Mutations at an antibody interface with EthD

A single arginine, carried on a helix of the EthD protein from Micrococcales, meets both chains of the antibody Fv studied here. The structures and binding effects described below come from computation, not measurement.

Target sequence: MDHASTGLLIVTTTPAPGVSEPDFHRWYDEVHVPELRQRVPGIESVERYRGSDAEHPTRFVAVYRISRPANDVLADMRTPGVPGAAAFVDVAAHPPVIAGFDAIG

Starting Fv: VH: QVQLKQSGAELMKPGASVKISCKATGYTINLHPMEWVKQRPGHGLEWIGEIILMMNEINYNEKFKGKATLTADTSSNTAYMQLSSLTSEDSAVYYCARAKTDDDNFLVPLGMDFWGQGTSVTVSS VL: DIQLTQSPASLSASVGETVTITCRASGNANKWLAWYQQKQGKSPQLLVYNADSLLDGVPSRFSGSGSGTQYSLKINSLQPEDFGNYYCQHLSNRTYTFGGGTKLELK

The predicted pose of the binder on its target:
Amino acid sequence: MDHASTGLLIVTTTPAPGVSEPDFHRWYDEVHVPELRQRVPGIESVERYRGSDAEHPTRFVAVYRISRPANDVLADMRTPGVPGAAAFVDVAAHPPVIAGFDAIG
Amino acid sequence: QVQLKQSGAELMKPGASVKISCKATGYTINLHPMEWVKQRPGHGLEWIGEIILMMNEINYNEKFKGKATLTADTSSNTAYMQLSSLTSEDSAVYYCARAKTDDDNFLVPLGMDFWGQGTSVTVSS
Amino acid sequence: DIQLTQSPASLSASVGETVTITCRASGNANKWLAWYQQKQGKSPQLLVYNADSLLDGVPSRFSGSGSGTQYSLKINSLQPEDFGNYYCQHLSNRTYTFGGGTKLELK
């Protein structure tokens, strides 16, 4: 139901050293996204993509469709008690990149 | 070893602008929010704002919107704060400080674990 | 925004005494609260985060506690180096607020 979406969050991640790709995807889809949606209002759906560069096969993107201003959703992701990703995501060599976008129309 | 080194003291005239630098060593400024704090005698500590390079986001205390402008140069690992339209109310010590983030959720700020040495700005009357 | 009221504003104590500084929030701070020490002429130093977590390297005679609207910093068996100013800080998802400070002086 796309009429609820007013923007996007685009999150690029790389699995942490030693985390297998199947374990990363299982955690992301079955744990991380559900916990975020429970704690951060306005996340309507999440679609996941693999980077197309064969030389960087472990770069992944999550596209969050959101129903609130992007800056408000981003602020809520920074709230203490919102579950994080540090055990599964590289935060050093290839740290996450997080960007919010509001619908133009 | 994490260190924040700020630019030196500034003596300024009313109406001028000043730009304070904060060079980080021991970590890359992309990995932690950089905070800015004002301290005047008798007024304690006031949060000015933060720049969060991982999220491409800058947040200001409403009181300092239009007064302070936060920027960063990742190639030199340096954050900056510019203060515009200076008045005597802007005479203070200004700090940059690194946000400590939660070990599990690296977006969540917990406090300011490393501070610069402070930059004294004096605006003549 | 949550406002913070520290008490007392100043406190005189002797080496070896135990002191408690309080920080009252105008609304539920959810333990998102830090404590800082600032000695004269120096930058603030983080002591406690999340209301009760001691930063590595801070002496164990410091402890934080509290929840909801009431928070405390306790210093057991004061040492000469503990005198100075203390600030609490609330960290929300967008804004940060400092308390007015407490000056701890040698009696």

Numbering is sequential along each chain and follows no antibody scheme. Antibody residues are labelled heavy-chain or light-chain, and unlabelled residues belong to EthD. The arginine, R78, ends a helical stretch and is followed by the T79–G84 loop, while a strand carrying I98 lies nearby. Each candidate is made from, and compared with, the best design so far, called the parent.

1. Heavy-chain E50L replaces the CDR-H2 glutamate that forms a salt bridge with R78. Heavy-chain D104T replaces a CDR-H3 aspartate hydrogen-bonded to the backbone of G84, A85 and A86. Predicted affinity declines sharply, and no reliable complex emerges. Removing the arginine's countercharge is a plausible cause, although the two mutations cannot be separated.

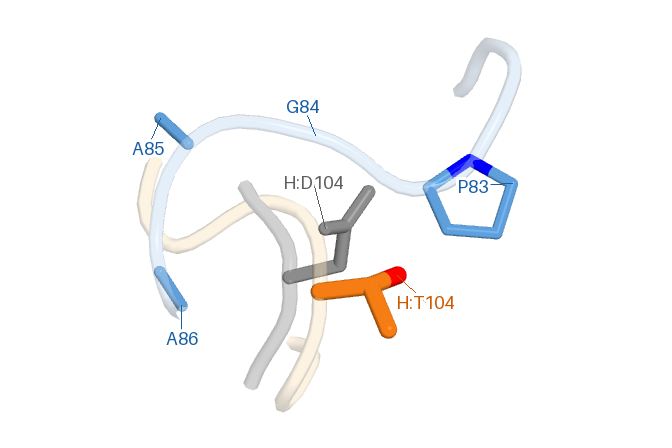
Heavy-chain D104T is shown beside G84, A85 and A86, with the old side chain gray, the new one orange and target residues blue. Each close-up shows one of several predicted models, with close polar atoms joined by dashes; some don't hold up in repeat predictions, and the text doesn't count them.

2. Heavy-chain L31F enlarges a CDR-H1 residue resting on P95, while heavy-chain N105S shortens a CDR-H3 residue hydrogen-bonded to the backbone of M77 and V82. Modelled engagement of the target wanes greatly, and the Fv cannot be placed with confidence. Serine may fall short of those backbone partners, or phenylalanine may crowd the proline.

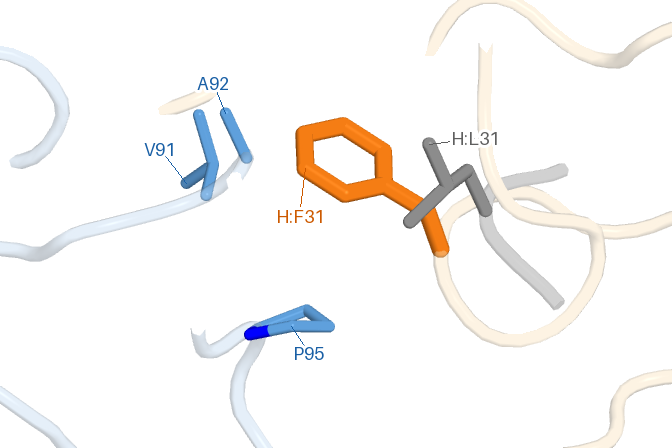
Heavy-chain L31F is shown with V91, A92 and P95.

3. Heavy-chain N105Y alone exchanges the amide that bonds to M77 and V82 for an aromatic ring. Placed in the parent, it shifts predicted binding very unfavorably. The resulting pose is uncertain, but tyrosine is probably too large to reproduce asparagine's close approach to the target backbone.

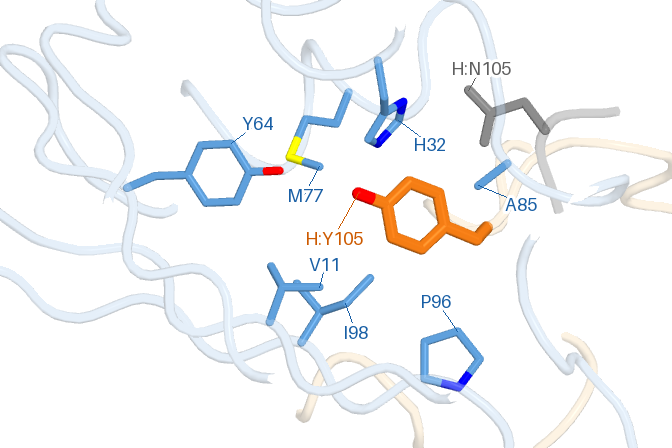
Heavy-chain N105Y, laid onto the parent's pose, is shown among target residues including H32, Y64, M77 and I98.

4. Consider next heavy-chain V108G with light-chain N93D. The CDR-H3 valine lies against R78, T79 and P80, and the CDR-L3 asparagine touches A75 and hydrogen-bonds to D76 and R78. The pair severely hurts computed binding and leaves no dependable pose. Glycine may sacrifice packing and loosen the loop, while aspartate may be repelled by D76.

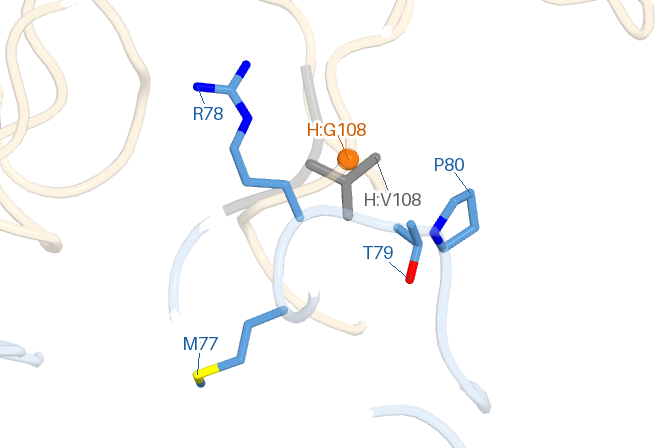
Heavy-chain V108G is shown with R78, T79 and P80.

5. Heavy-chain P109K replaces a CDR-H3 proline that sits against R78. The sequence containing it is predicted to bind far more loosely, with no well-defined arrangement on the target. Lysine would bring positive charge close to the arginine and remove proline's restraint on the backbone, and either could account for the loss.

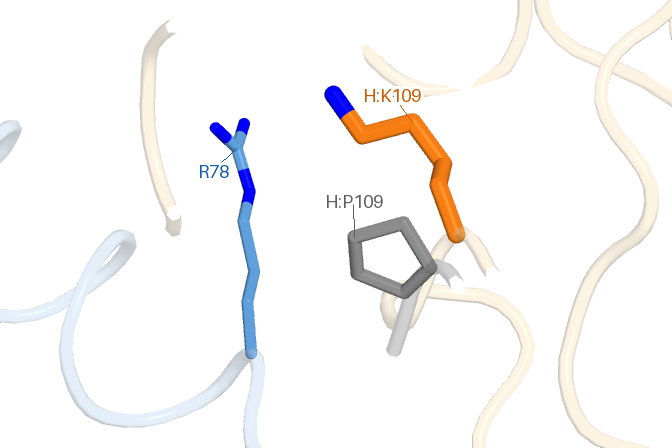
Heavy-chain P109K is shown beside R78.

6. Heavy-chain F106P removes a CDR-H3 ring that contacts A85, V91 and P96, and light-chain L55A trims a CDR-L2 residue with no consistent target contact. The pair is predicted to be a large improvement and becomes the parent. Proline only grazes V91, and alanine makes no lasting contact, so the contacts do not explain the gain. An indirect effect on loop shape is possible from either site.

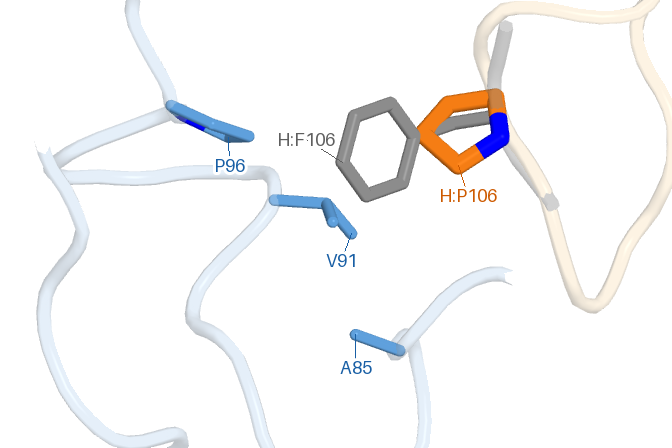
Heavy-chain F106P is shown with A85, V91 and P96.

7. Heavy-chain P33N alters a CDR-H1 residue at the fringe of R78. Heavy-chain L107Q alters a CDR-H3 leucine that lies against R78 and I98 and bonds to the arginine through its backbone. Computed affinity falls far below the parent's, and no trustworthy pose remains. Glutamine may be too polar for this site, though losing the proline could also matter.

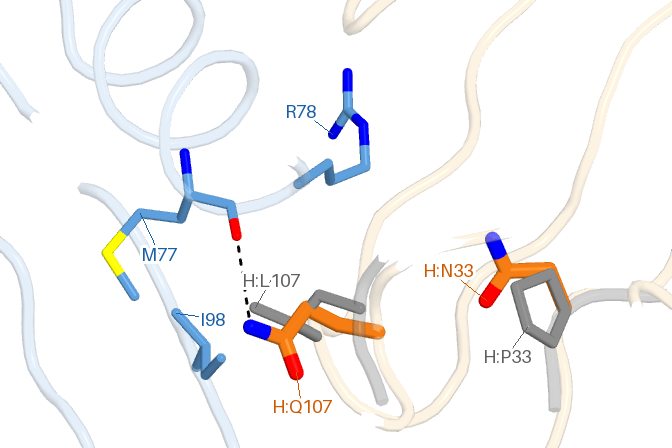
Heavy-chain L107Q and heavy-chain P33N are shown with M77, R78 and I98.

8. Heavy-chain I52L changes a CDR-H2 residue that now only brushes R78, while heavy-chain L107R replaces the leucine against R78 and I98. Predicted engagement weakens drastically, and the complex is poorly defined. A long, positive side chain probably fits badly between an arginine and an isoleucine, but its effect is not isolated.

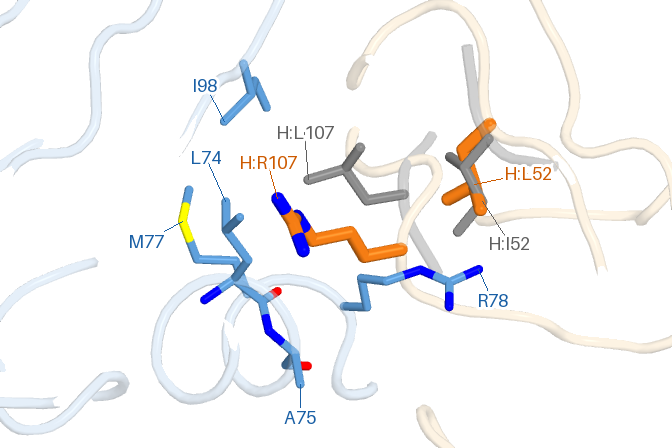
Heavy-chain L107R and heavy-chain I52L, laid onto the parent's pose, are shown with L74, M77, R78 and I98.

9. Heavy-chain E57L removes a CDR-H2 charge in marginal contact with N71 and L74. Placed in the parent, it shifts modelled binding favorably and is carried forward. Leucine only skims N71, but the adjacent heavy-chain N56 gains a hydrogen bond to the I98 backbone. The benefit may therefore come from a better seating of the loop along the target strand.

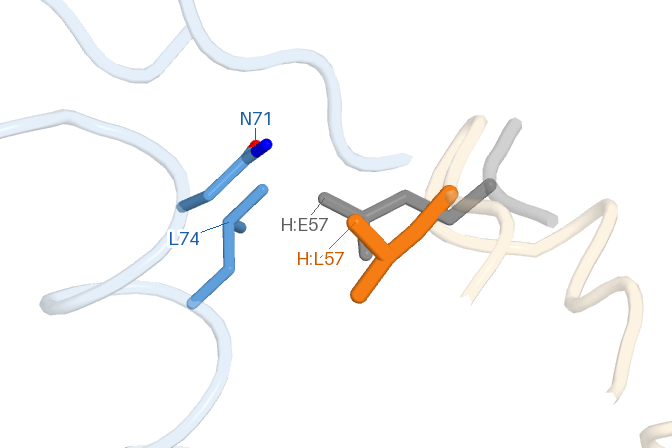
Heavy-chain E57L is shown with N71 and L74.

10. We turn to heavy-chain D103G with heavy-chain L107E, both in CDR-H3. The aspartate scarcely reaches A86, whereas the leucine nestles among M77, R78 and I98. Together the mutations badly hurt predicted binding. Glycine stays marginal, and glutamate keeps its R78 contacts but loses M77 and I98. Although heavy-chain L57 settles against N71, lost nonpolar packing is a likely cost, perhaps compounded by glycine's flexibility.

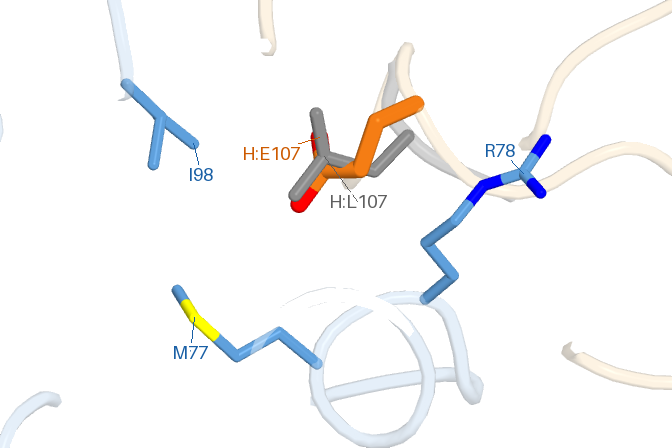
Heavy-chain L107E is shown with M77, R78 and I98.

11. Heavy-chain A99G changes a CDR-H3 residue without lasting target contact, and heavy-chain P106F restores phenylalanine where proline now rests on V91. This sequence is expected to bind more tightly and becomes the parent. The ring spans A85, A86, V91 and P96, heavy-chain L57 closes onto N71, and glycine remains out of regular contact. Broader nonpolar coverage may help, as may added freedom at the base of the loop.

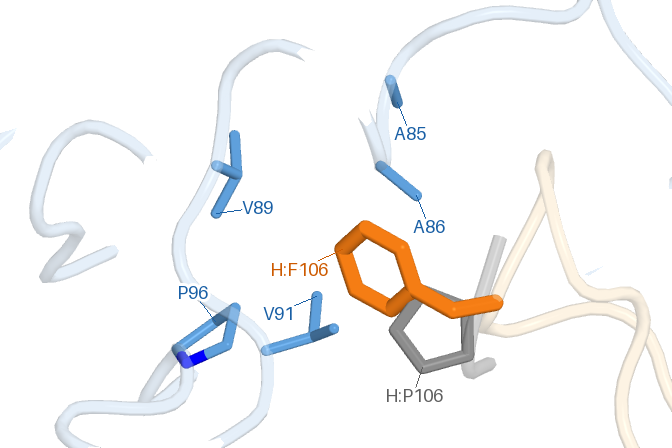
Heavy-chain P106F is shown with A85, A86, V91 and P96.

12. Heavy-chain E50K reverses the charge paired with R78, and heavy-chain I52V shortens a side chain lying against the same arginine. The candidate is predicted to be a major setback and yields no credible pose. Repulsion is a reasonable inference, and the loss of the salt bridge is shared with candidate 1, though neither tests it alone.

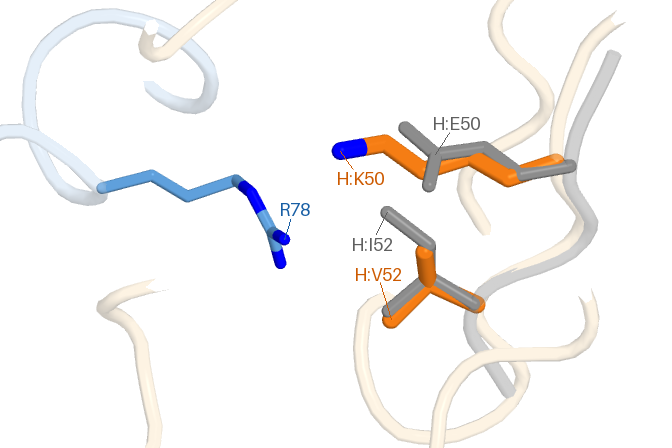
Heavy-chain E50K and heavy-chain I52V are shown with R78.

13. Heavy-chain V108I and light-chain W32F, the latter in CDR-L1, alter two residues that each cover T79 and P80. Predicted affinity shows little departure from that of the parent, which is retained. Isoleucine keeps both contacts, and phenylalanine keeps only P80. This loop surface seems to tolerate conservative nonpolar exchanges, unless a gain and a loss cancel.

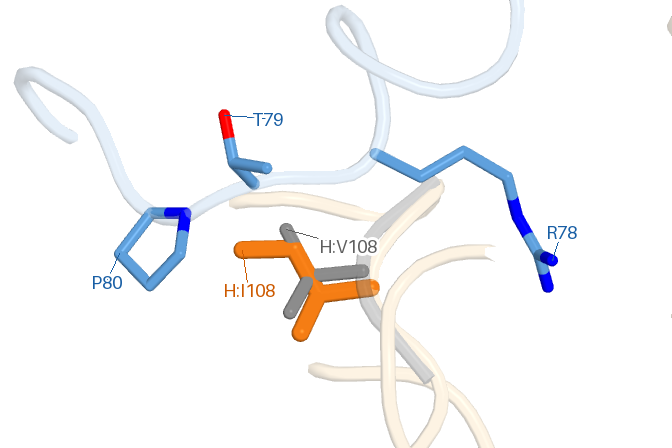
Heavy-chain V108I is shown with R78, T79 and P80.

14. Heavy-chain I52W enlarges a neighbor of R78, while heavy-chain N56V removes the amide bonded to the I98 backbone. Computed engagement wanes steeply. Tryptophan still meets R78, and valine touches A99 without the hydrogen bond. Heavy-chain L57 moves from N71 to R78, and the arginine loses its contact with heavy-chain P109 and its backbone bond from light-chain N93. The bulky ring may disturb this enclosure while valine weakens the hold on the strand.

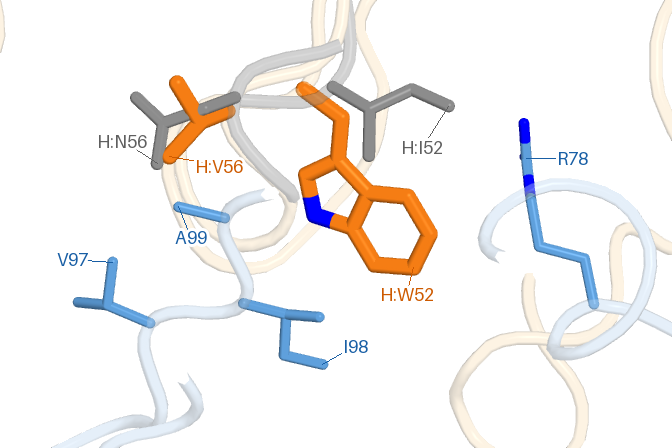
Heavy-chain N56V and heavy-chain I52W are shown with R78, I98 and A99.

15. Heavy-chain I52Y replaces the isoleucine against R78, and heavy-chain N105Y replaces an asparagine now bonded to the G81 backbone. In the parent, they shift predicted binding strongly for the worse. The first tyrosine hardly reaches R78, while the second contacts A85 and hydrogen-bonds to the target's H32. Heavy-chain D104 rearranges its bonds, heavy-chain F106 loses A85, and heavy-chain L57 loses N71. The new contacts apparently do not repay the disturbance caused by two large rings.

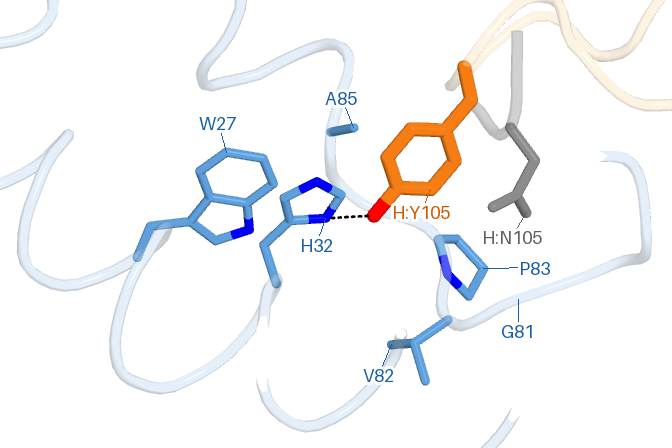
Heavy-chain N105Y is shown with target residues W27, H32, G81 and A85.

16. Now consider light-chain R94G. This CDR-L3 arginine forms a salt bridge with D72, lies along D72 and A75, and hydrogen-bonds to the N71 backbone. The mutation hurts modelled binding. Glycine keeps none of these contacts, light-chain N93 loses T79, and both light-chain N93 and light-chain Y96 lose their bonds to R78. The long side chain thus appears to anchor the whole loop on the helix.

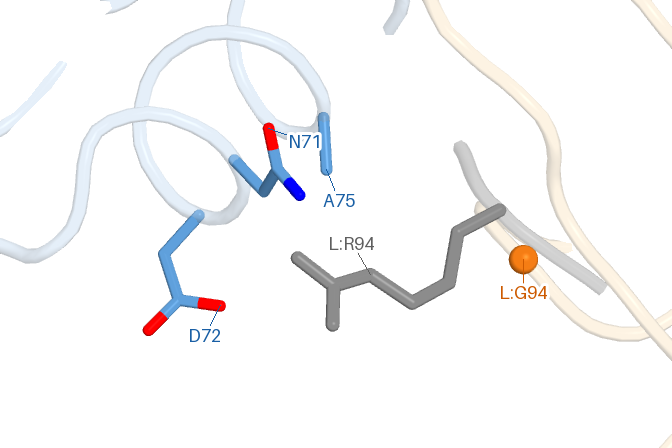
Light-chain R94G is shown with N71, D72 and A75.

17. Heavy-chain L107S shrinks the leucine among M77, R78 and I98, and light-chain Y96F removes a CDR-L3 hydroxyl bonded to R78. The sequence is predicted to bind more loosely. Serine retains only the R78 contacts, and phenylalanine just grazes the arginine. Nearby, heavy-chain D104 and heavy-chain N105 form new bonds to the target backbone, while heavy-chain F106 loses A85 and A86. Reduced packing and the missing hydroxyl may both contribute.

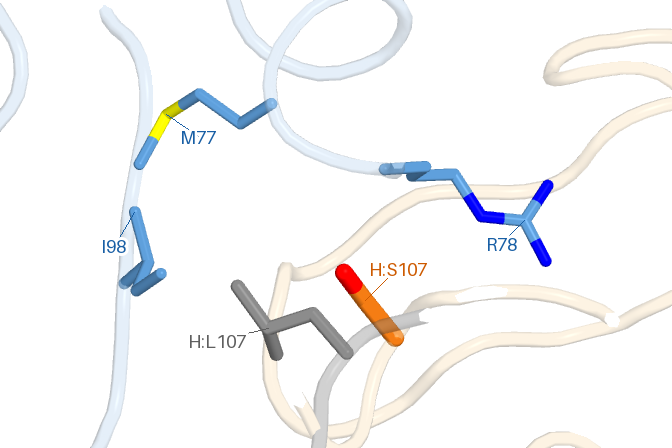
Heavy-chain L107S is shown with M77, R78 and I98.

The best design overall is candidate 11, which has a confidently modelled interface and is predicted to bind far better than the starting Fv. It carries heavy-chain E57L, heavy-chain A99G and light-chain L55A, with the original heavy-chain F106 restored. Of the three mutations, only heavy-chain E57L is tested alone, and only it contacts the target consistently.

Final Fv: VH: QVQLKQSGAELMKPGASVKISCKATGYTINLHPMEWVKQRPGHGLEWIGEIILMMNLINYNEKFKGKATLTADTSSNTAYMQLSSLTSEDSAVYYCARGKTDDDNFLVPLGMDFWGQGTSVTVSS VL: DIQLTQSPASLSASVGETVTITCRASGNANKWLAWYQQKQGKSPQLLVYNADSLADGVPSRFSGSGSGTQYSLKINSLQPEDFGNYYCQHLSNRTYTFGGGTKLELK

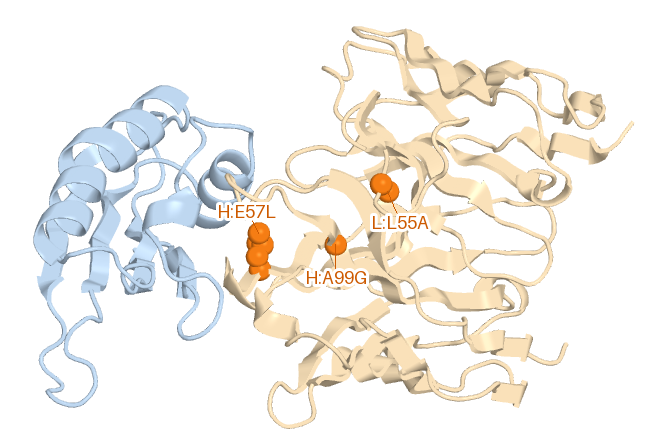
The final complex is shown with EthD pale blue, the Fv pale orange and the side chains that differ from the start as orange spheres.

The predictions favor a binder that surrounds R78. Heavy-chain E50 supplies a negative charge, light-chain N93 and light-chain Y96 supply hydrogen bonds, and heavy-chain positions 52, 55, 107 and 109 supply nonpolar side chains of moderate size, with the leucine at 107 also reaching M77 and I98. Around this center, they favor an arginine at light-chain position 94 facing D72, and compact polar residues at heavy-chain positions 56 and 105 facing the target backbone. Leucine is preferred to glutamate at heavy-chain position 57. Nonpolar cover of T79 and P80 allows conservative variation, and phenylalanine at heavy-chain position 106 suits the V91 and P96 patch, although a candidate with proline there also fares well.

The changes to avoid, many of them seen only in pairs, are removing either salt bridge, adding positive charge beside R78, making heavy-chain position 107 polar or charged, and placing large aromatic rings at heavy-chain positions 52 or 105.